Researcher: The target is the gamma-butyrobetaine hydroxylase-like N-terminal domain-containing protein from Pseudomonadota.

Target sequence: MARPWPETLDFSSADKRLHVRFDDGQAFEIPFETLRVESPSAEVQGHGPGEKKMVTGKKNVGVRAAEPVGRYAVRILFDDGHDSGLFTWDYLYALGEAAR

Starting antibody Fv: VH: EVQLVQSGAEVKKPGASVKVSCKASGYLNLYLYIHWVRQAPGQGLEWIGGIIPTNGKAIYRRKFQGRVTMTADTSTSTVYMELSSLRSEDTAVYYCARQRGPTLKYWGQGTLVTVSS VL: DVQVTQSPSSLSASVGDRVTITCRSSQSLQYSDGIYALSWYLHKPGKAPQLLIYEASNRASGVPDRFSGSGSGTDFTLTISSLQPEDFATYYCMQGLESPDTFGQGTKVEIK

The predicted pose of the binder on its target:
Amino acid sequence: MARPWPETLDFSSADKRLHVRFDDGQAFEIPFETLRVESPSAEVQGHGPGEKKMVTGKKNVGVRAAEPVGRYAVRILFDDGHDSGLFTWDYLYALGEAAR
Amino acid sequence: EVQLVQSGAEVKKPGASVKVSCKASGYLNLYLYIHWVRQAPGQGLEWIGGIIPTNGKAIYRRKFQGRVTMTADTSTSTVYMELSSLRSEDTAVYYCARQRGPTLKYWGQGTLVTVSS
Amino acid sequence: DVQVTQSPSSLSASVGDRVTITCRSSQSLQYSDGIYALSWYLHKPGKAPQLLIYEASNRASGVPDRFSGSGSGTDFTLTISSLQPEDFATYYCMQGLESPDTFGQGTKVEIK
């Protein structure tokens, strides 16, 4: 199966969602809260199994910027100061699927 | 739908510079490389370099290092390639292309640059 | 730099022929489990290049099934099972594993 790749990414401040379309035709709307709560950073995920932190109070979190990292990921900078999560395209796809 | 629209043909003299534009429709938040590839008459495709529009980071083929500059204007979704110190062998069709991982999926229509005295 | 070399440089064929073009890389193009950073393009004068095959063996959207890609590691093949009039063009392989991205020298497929 071919690995799907993003065609568009739109971080919408108006509805607090990432709108992403992949080249397999799938489109996802991922709340910024979901991105923040599920951030793939050590701060959120910890350093081993069972170490994931419960992140709360992020219903209204914003995204102030996003930075490409190589060809495979984006680092998302949240307006609460969290900026250590590196979101691979595969991880964004998995988050989008899980939200359905 | 992804479209890349390039500026029109250019005629230049040796020693001059040319700046080719590539406007991406629907790419306001593009976080992937836009590549530049050229084909001179009778020659194959040649990769020149690429730029990530959102942060302006560019990588150039060594052959062009020092003569090429790639820039981006995210407010207009436009990428530019400027080639300086033009020579007759720089006569070519110049393409912009957007990557899909390790491939070039979307291509601009091409811009003919002719360098002649 | 990673180099890719195509063979042949040109060929003559008739409509209906099976055509095979090879591409050899100076190093393995594997970038993920069983996934290779090798793509094939069709290029006609006056038109932009068209992606035919990505990741060595996947047909791009809208590409007829007479086009197929195969290979692994360093050796890759584009096959056109039954050549059509619109297939007379120049074909390029490209590696996208490492910058600079590099193209093969091209294979011109001409009418016999």

Modeller: The structures are computed, so every effect on binding is a prediction, not a measurement.

Researcher: Numbering each chain sequentially, light-chain Asp101 forms a salt bridge with target Arg71. Does Asp101Glu tighten or loosen the complex?

Modeller: Neither; predicted binding is about the same. Glutamate keeps the salt bridge, suggesting room for a longer acid. Aspartate stays.

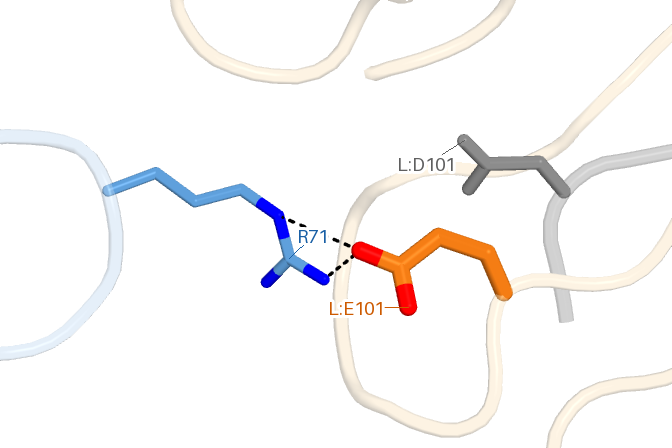
Light-chain Asp101Glu beside target Arg71, with the old side chain gray, the new one orange and target residues blue. Dashes in these pictures mark polar contacts in a single prediction; some don't hold up in repeat predictions, and the text doesn't count them.

Researcher: Heavy-chain Gly101, in CDR-H3, grazes target Trp5 and Arg71. What is Gly101Ala likely to do to binding?

Modeller: Diminish it, by the prediction, so glycine stays. No reliable bound structure emerges, but the loop may lack room for a methyl group or need glycine's backbone freedom.

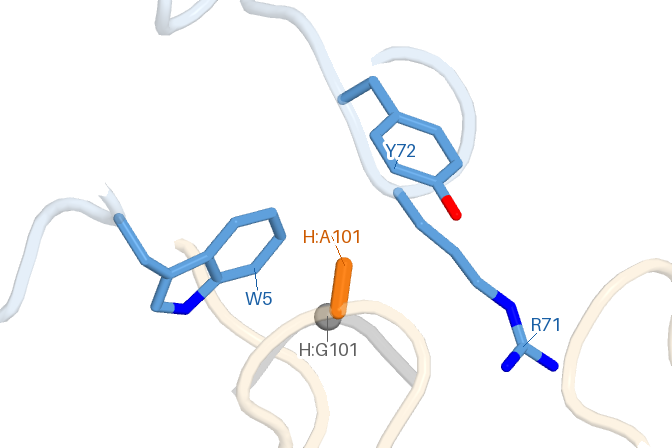
Heavy-chain Gly101Ala with target Trp5, Arg71 and Tyr72.

Researcher: Back at the light-chain acid that pairs with target Arg71, would Asp101Arg help or hurt?

Modeller: It is predicted to hurt, and is dropped. The antibody's placement becomes uncertain, plausibly because two positive charges would now face each other.

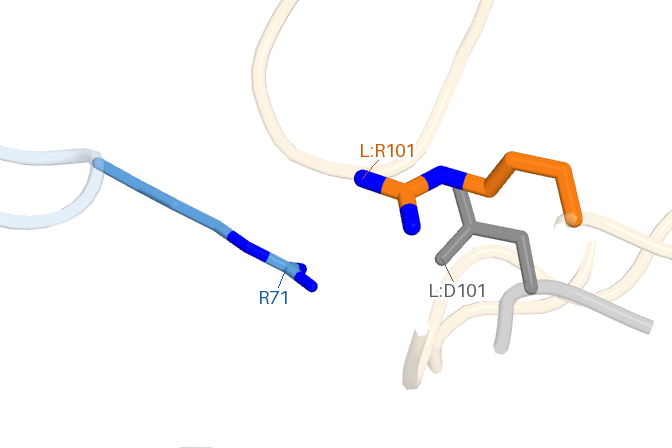
Light-chain Asp101Arg with target Arg71.

Researcher: Heavy-chain Asn29, in CDR-H1, rests on target Leu9 and hydrogen-bonds to its backbone. Should I worry about Asn29Phe?

Modeller: No, it seems to leave modelled binding alone. The ring lies along target Glu7, Thr8 and Leu9, perhaps making up for the lost hydrogen bond. Asparagine is retained.

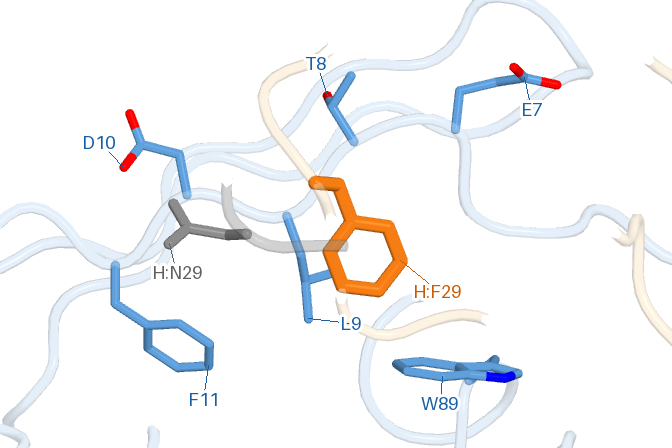
Heavy-chain Asn29Phe with target Glu7 through Phe11 and Trp89.

Researcher: Heavy-chain Arg98, in CDR-H3, only brushes target Pro6 and Glu7. Is Arg98Asn bad news for binding?

Modeller: Neither good nor bad, in the model. Asparagine makes no lasting target contact, and heavy-chain Tyr106 loses its hydrogen bond to target Glu7, apparently at little cost. Arginine stays.

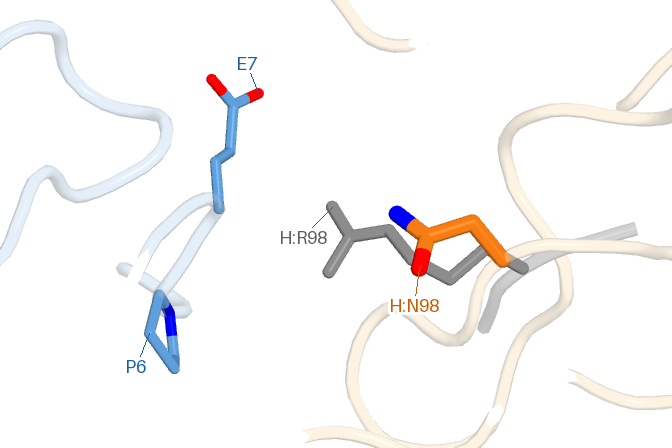
Heavy-chain Arg98Asn with target Pro6 and Glu7.

Researcher: Could heavy-chain Gly101Asp, at the glycine skimming target Trp5 and Arg71, boost binding?

Modeller: No, predicted binding falls, and there is no dependable complex to inspect. An acid might seem suited to the nearby arginine, but both alanine and aspartate do worse, suggesting a need for glycine itself. The start remains the best design so far.

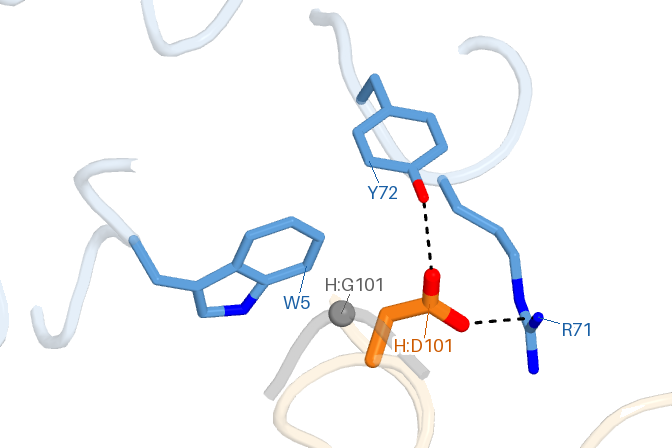
Heavy-chain Gly101Asp with target Trp5, Arg71 and Tyr72.

Researcher: Heavy-chain Gln99, in CDR-H3, lies against target Arg71, and light-chain Tyr31, in CDR-L1, against target Tyr72. Do heavy-chain Gln99Asp and light-chain Tyr31His together tighten or loosen the complex?

Modeller: They tighten the modelled complex, giving the best design so far, and both carry forward. The aspartate forms a salt bridge with target Arg71, while the histidine still meets target Tyr72. In the heavy chain, Arg98 gains a salt bridge to target Glu7, Tyr106 settles against that glutamate, and the Gly101 backbone hydrogen-bonds to target Arg71. Light-chain Ser32 loses its hydrogen bond to target Arg3. Better charge pairing is a plausible reason, but neither mutation can be credited alone.

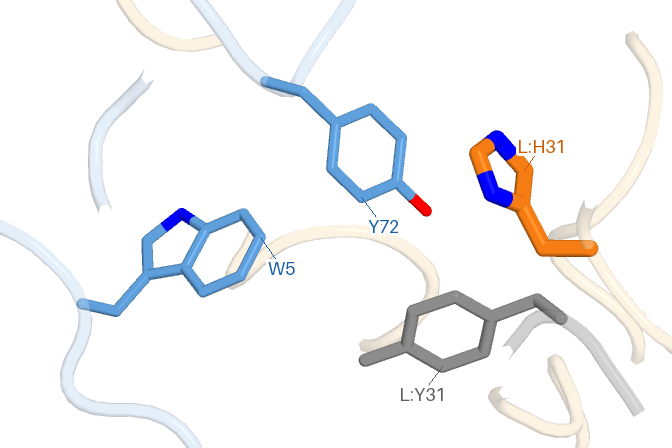
Light-chain Tyr31His with target Trp5 and Tyr72.

Researcher: Heavy-chain Asn29 now hydrogen-bonds to the backbone of target Pro6 and Glu7 and touches Thr8 and Leu9. What is Asn29Tyr likely to do?

Modeller: It is expected to diminish binding, so asparagine stays. Tyrosine finds no stable contact, and heavy-chain Arg98 loses its salt bridge to target Glu7. Since phenylalanine is tolerated in the starting design, bulk alone is an unlikely cause; the hydroxyl or the altered surroundings may matter.

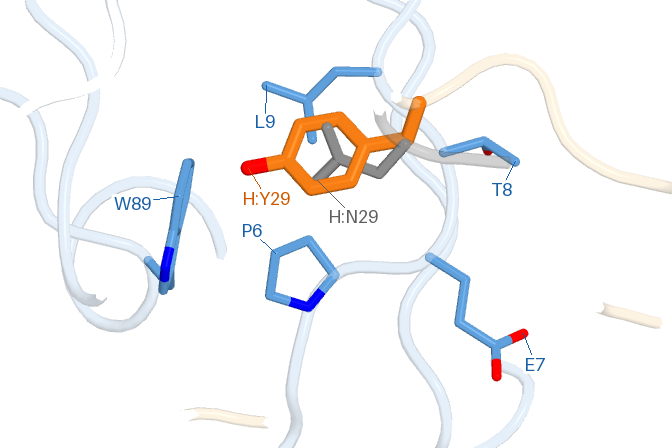
Heavy-chain Asn29Tyr with target Pro6 through Leu9 and Trp89.

Researcher: Take that same asparagine, along with light-chain Asp33, which forms a salt bridge from CDR-L1 to target Arg3. Would heavy-chain Asn29Phe plus light-chain Asp33Ser help or hurt?

Modeller: Neither, really; computed binding is level with the best design so far, and neither is kept. Phenylalanine touches target Thr8, and serine's backbone hydrogen-bonds to target Arg3. The original polar contacts look replaceable, though the two effects could offset each other.

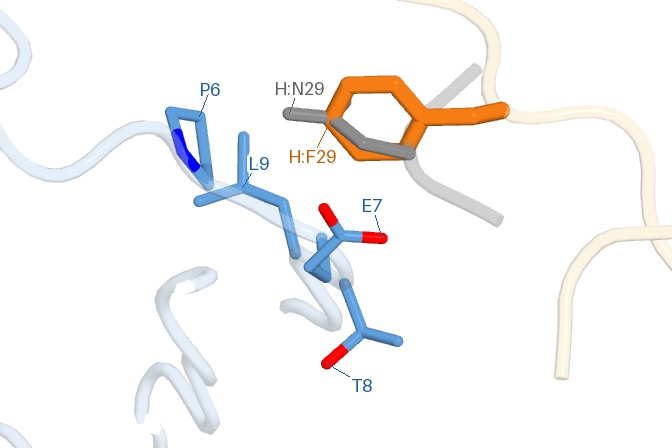
Heavy-chain Asn29Phe with target Pro6, Glu7, Thr8 and Leu9.

Researcher: Light-chain Asn58, in CDR-L2, sits against target Ala2. Should I worry about Asn58Glu?

Modeller: No, predicted binding holds steady. Glutamate keeps that contact but gains no salt bridge, so its charge probably adds little. Asparagine stays.

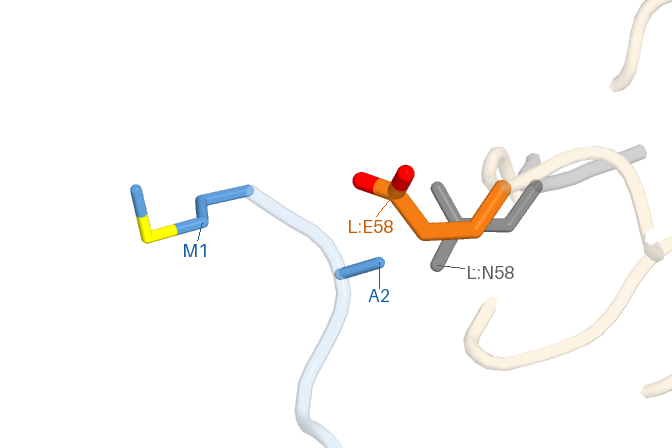
Light-chain Asn58Glu with target Met1 and Ala2.

Researcher: Light-chain Asp101 still pairs with target Arg71. Is Asp101Gln bad news?

Modeller: Neither good nor bad, by the prediction, and aspartate stays. Glutamine hardly reaches the arginine, so this salt bridge seems dispensable, perhaps because heavy-chain Asp99 now supplies one. Of the replacements here, only the positive one does harm.

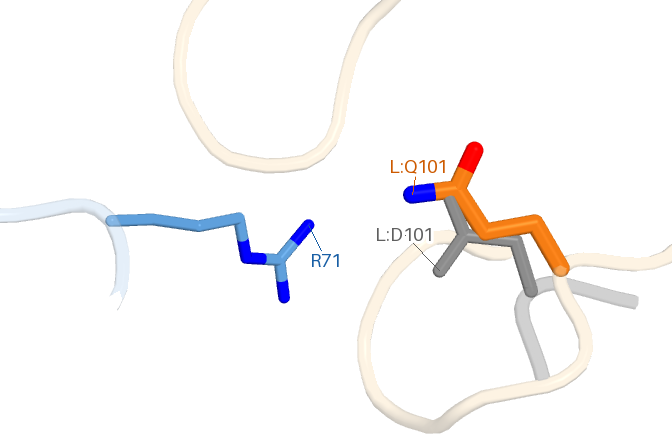
Light-chain Asp101Gln with target Arg71.

Researcher: Heavy-chain Leu32, in CDR-H1, leans on target Trp89. Could Leu32Trp boost binding?

Modeller: No, modelled binding stays level, and leucine is retained. Tryptophan reaches target Pro6 through Leu9 as well as Trp89. However, heavy-chain Asn29 loses its backbone bond to target Glu7 and its contact with target Thr8, and heavy-chain Arg98 loses its salt bridge. The gains and losses may cancel.

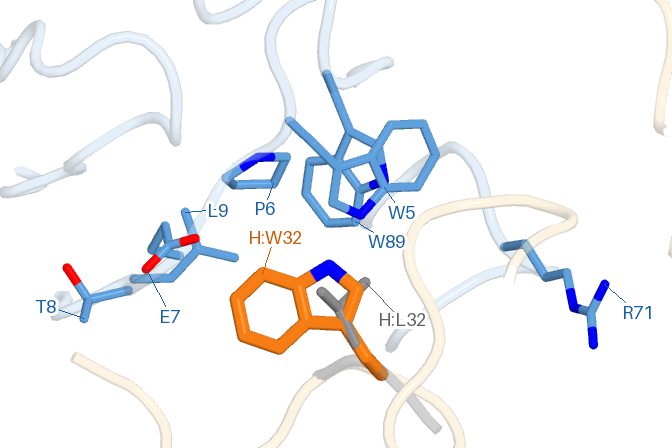
Heavy-chain Leu32Trp with target Trp5 through Leu9, Arg71 and Trp89.

Researcher: Light-chain Asp33 has its salt bridge with target Arg3. Does Asp33Glu tighten or loosen the complex?

Modeller: Neither; the computed complex is about as tight, so aspartate stays. The longer acid only grazes target Arg3, and heavy-chain Arg98 again loses its salt bridge. Light-chain Ile35 comes against target Arg3, which may compensate.

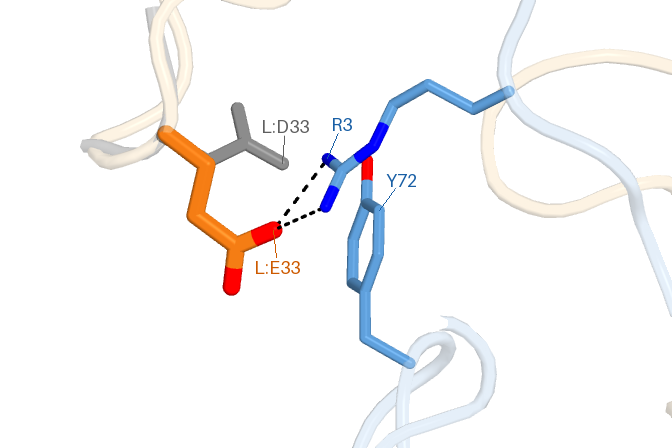
Light-chain Asp33Glu with target Arg3 and Tyr72.

Researcher: Heavy-chain Tyr31, in CDR-H1, nestles among target Leu9, Phe11, Ala66, Pro68 and Val74, while light-chain His31 touches target Tyr72. What are heavy-chain Tyr31Met and light-chain His31Ala likely to do together?

Modeller: They are predicted to diminish binding, and both are dropped. The model cannot place this antibody with confidence. Removing both rings probably leaves the hydrophobic patch and target Tyr72 less well covered, but either mutation could be responsible.

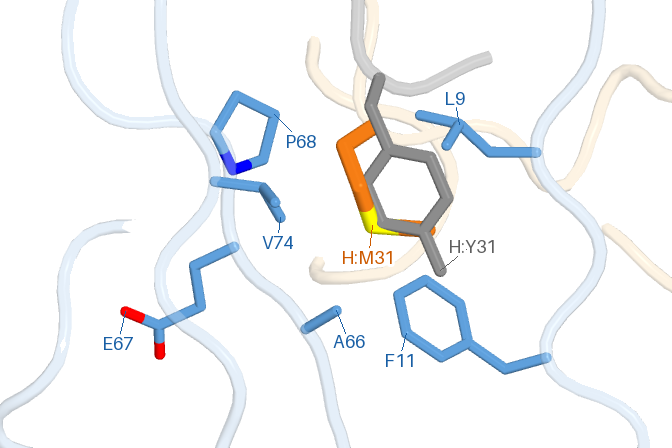
Heavy-chain Tyr31Met with target Leu9, Phe11, Ala66, Pro68 and Val74.

Researcher: Heavy-chain Thr54, in CDR-H2, makes glancing contact with target Pro68. Would Thr54Val help or hurt?

Modeller: It helps greatly in the prediction, and carries forward in the best design so far. Valine sits against the proline. Swapping a hydroxyl for a methyl keeps the branched shape and probably suits that nonpolar ring better. Heavy-chain Tyr27 also gains a hydrogen bond to the backbone of target Leu9, and light-chain Asp33 presses against target Arg3. Heavy-chain Asn29 leaves target Thr8 and now bonds to the backbone of target Glu7 through its side chain.

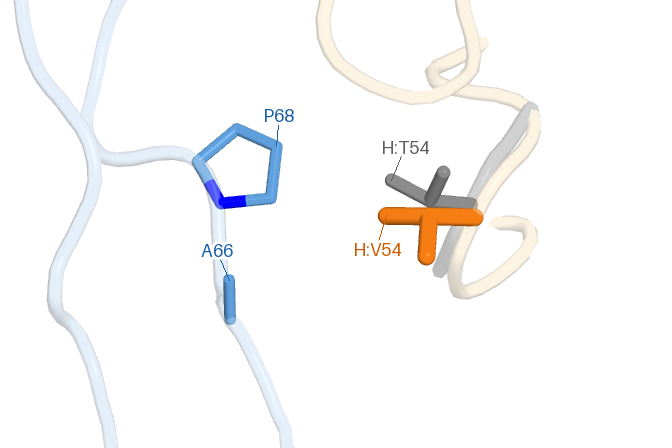
Heavy-chain Thr54Val with target Ala66 and Pro68.

Researcher: Heavy-chain Leu30, in CDR-H1, has no consistent target contact. Should I worry about Leu30Lys?

Modeller: No, it leaves predicted binding alone. Lysine also stays clear of the target, probably explaining the tolerance, although light-chain Ile35 gains contact with target Arg3. Leucine stays.

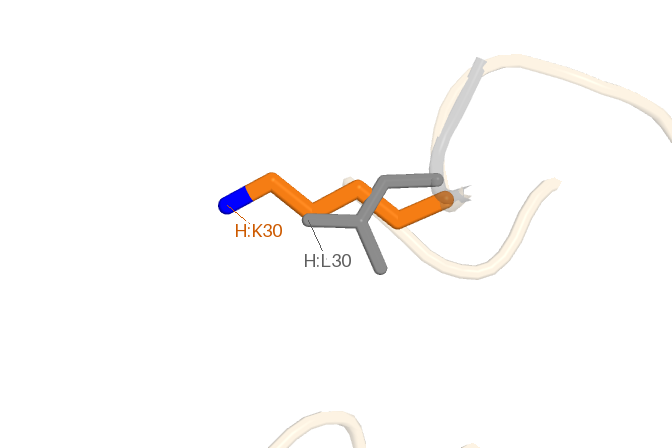
Heavy-chain Leu30Lys, with no target residue near enough to draw.

Researcher: Heavy-chain Thr103, in CDR-H3, just reaches target Arg71. Is Thr103Gly bad news?

Modeller: No, it is good news for predicted binding, and it is kept. Glycine has no persistent target contact, so it may act by letting the loop resettle. In the heavy chain, Glu1 gains a salt bridge to target Arg21, Asn29 hydrogen-bonds to the backbone of target Pro6, and the Asp99 backbone bonds to target Trp5. Meanwhile, heavy-chain Gly101 loses its bond to target Arg71, heavy-chain Lys105 its salt bridge to target Asp23, and light-chain Asp33 its close packing with target Arg3. These exchanges do not clearly explain the gain.

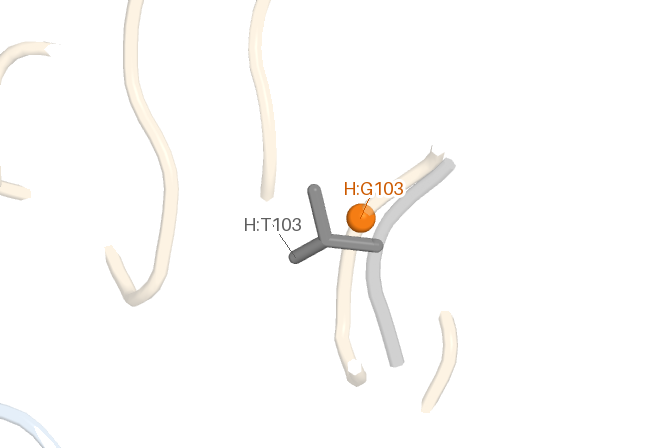
Heavy-chain Thr103Gly, with no target residue near enough to draw.

Researcher: Which design is best overall?

Modeller: The one combining heavy-chain Thr54Val, Gln99Asp and Thr103Gly with light-chain Tyr31His. It is predicted to bind far better than the start, with a confidently modelled interface.

Its sequence: VH: EVQLVQSGAEVKKPGASVKVSCKASGYLNLYLYIHWVRQAPGQGLEWIGGIIPVNGKAIYRRKFQGRVTMTADTSTSTVYMELSSLRSEDTAVYYCARDRGPGLKYWGQGTLVTVSS VL: DVQVTQSPSSLSASVGDRVTITCRSSQSLQHSDGIYALSWYLHKPGKAPQLLIYEASNRASGVPDRFSGSGSGTDFTLTISSLQPEDFATYYCMQGLESPDTFGQGTKVEIK

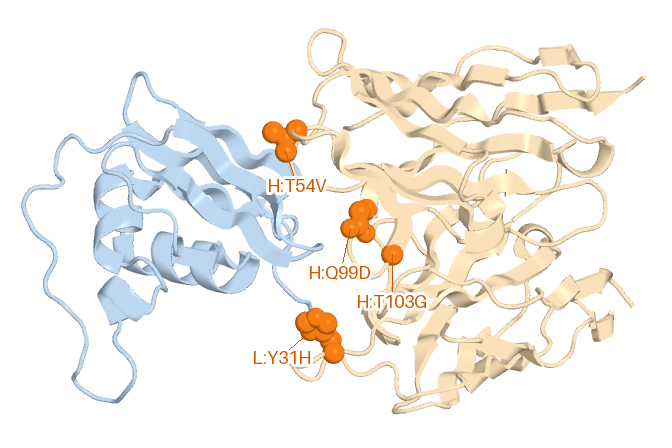
The whole final complex, with the target pale blue, the antibody pale orange and side chains that differ from the start as orange spheres.

Researcher: What does this target want from a binder?

Modeller: The predictions favor nonpolar cover for the patch around target Pro68, most clearly valine at heavy-chain 54, alongside heavy-chain Ile52 and the ring of heavy-chain Tyr31. At target Arg71 and Tyr72, they favor an acid at heavy-chain 99 and histidine at light-chain 31, supported only as a pair. In CDR-H3, they favor glycine at heavy-chain 101 and 103.

Around these, heavy-chain Tyr27 and Asn29 hydrogen-bond to the target's backbone, heavy-chain Arg98 and Arg100 pair with target Glu7 and Asp23, and light-chain Asp33 pairs with target Arg3. Longer acids at light-chain 33 or 101, or more bulk at heavy-chain 32, bring no predicted gain.

The predictions argue against a positive charge at light-chain 101, a side chain at heavy-chain 101, tyrosine at heavy-chain 29, and removing the rings at position 31 of both chains together.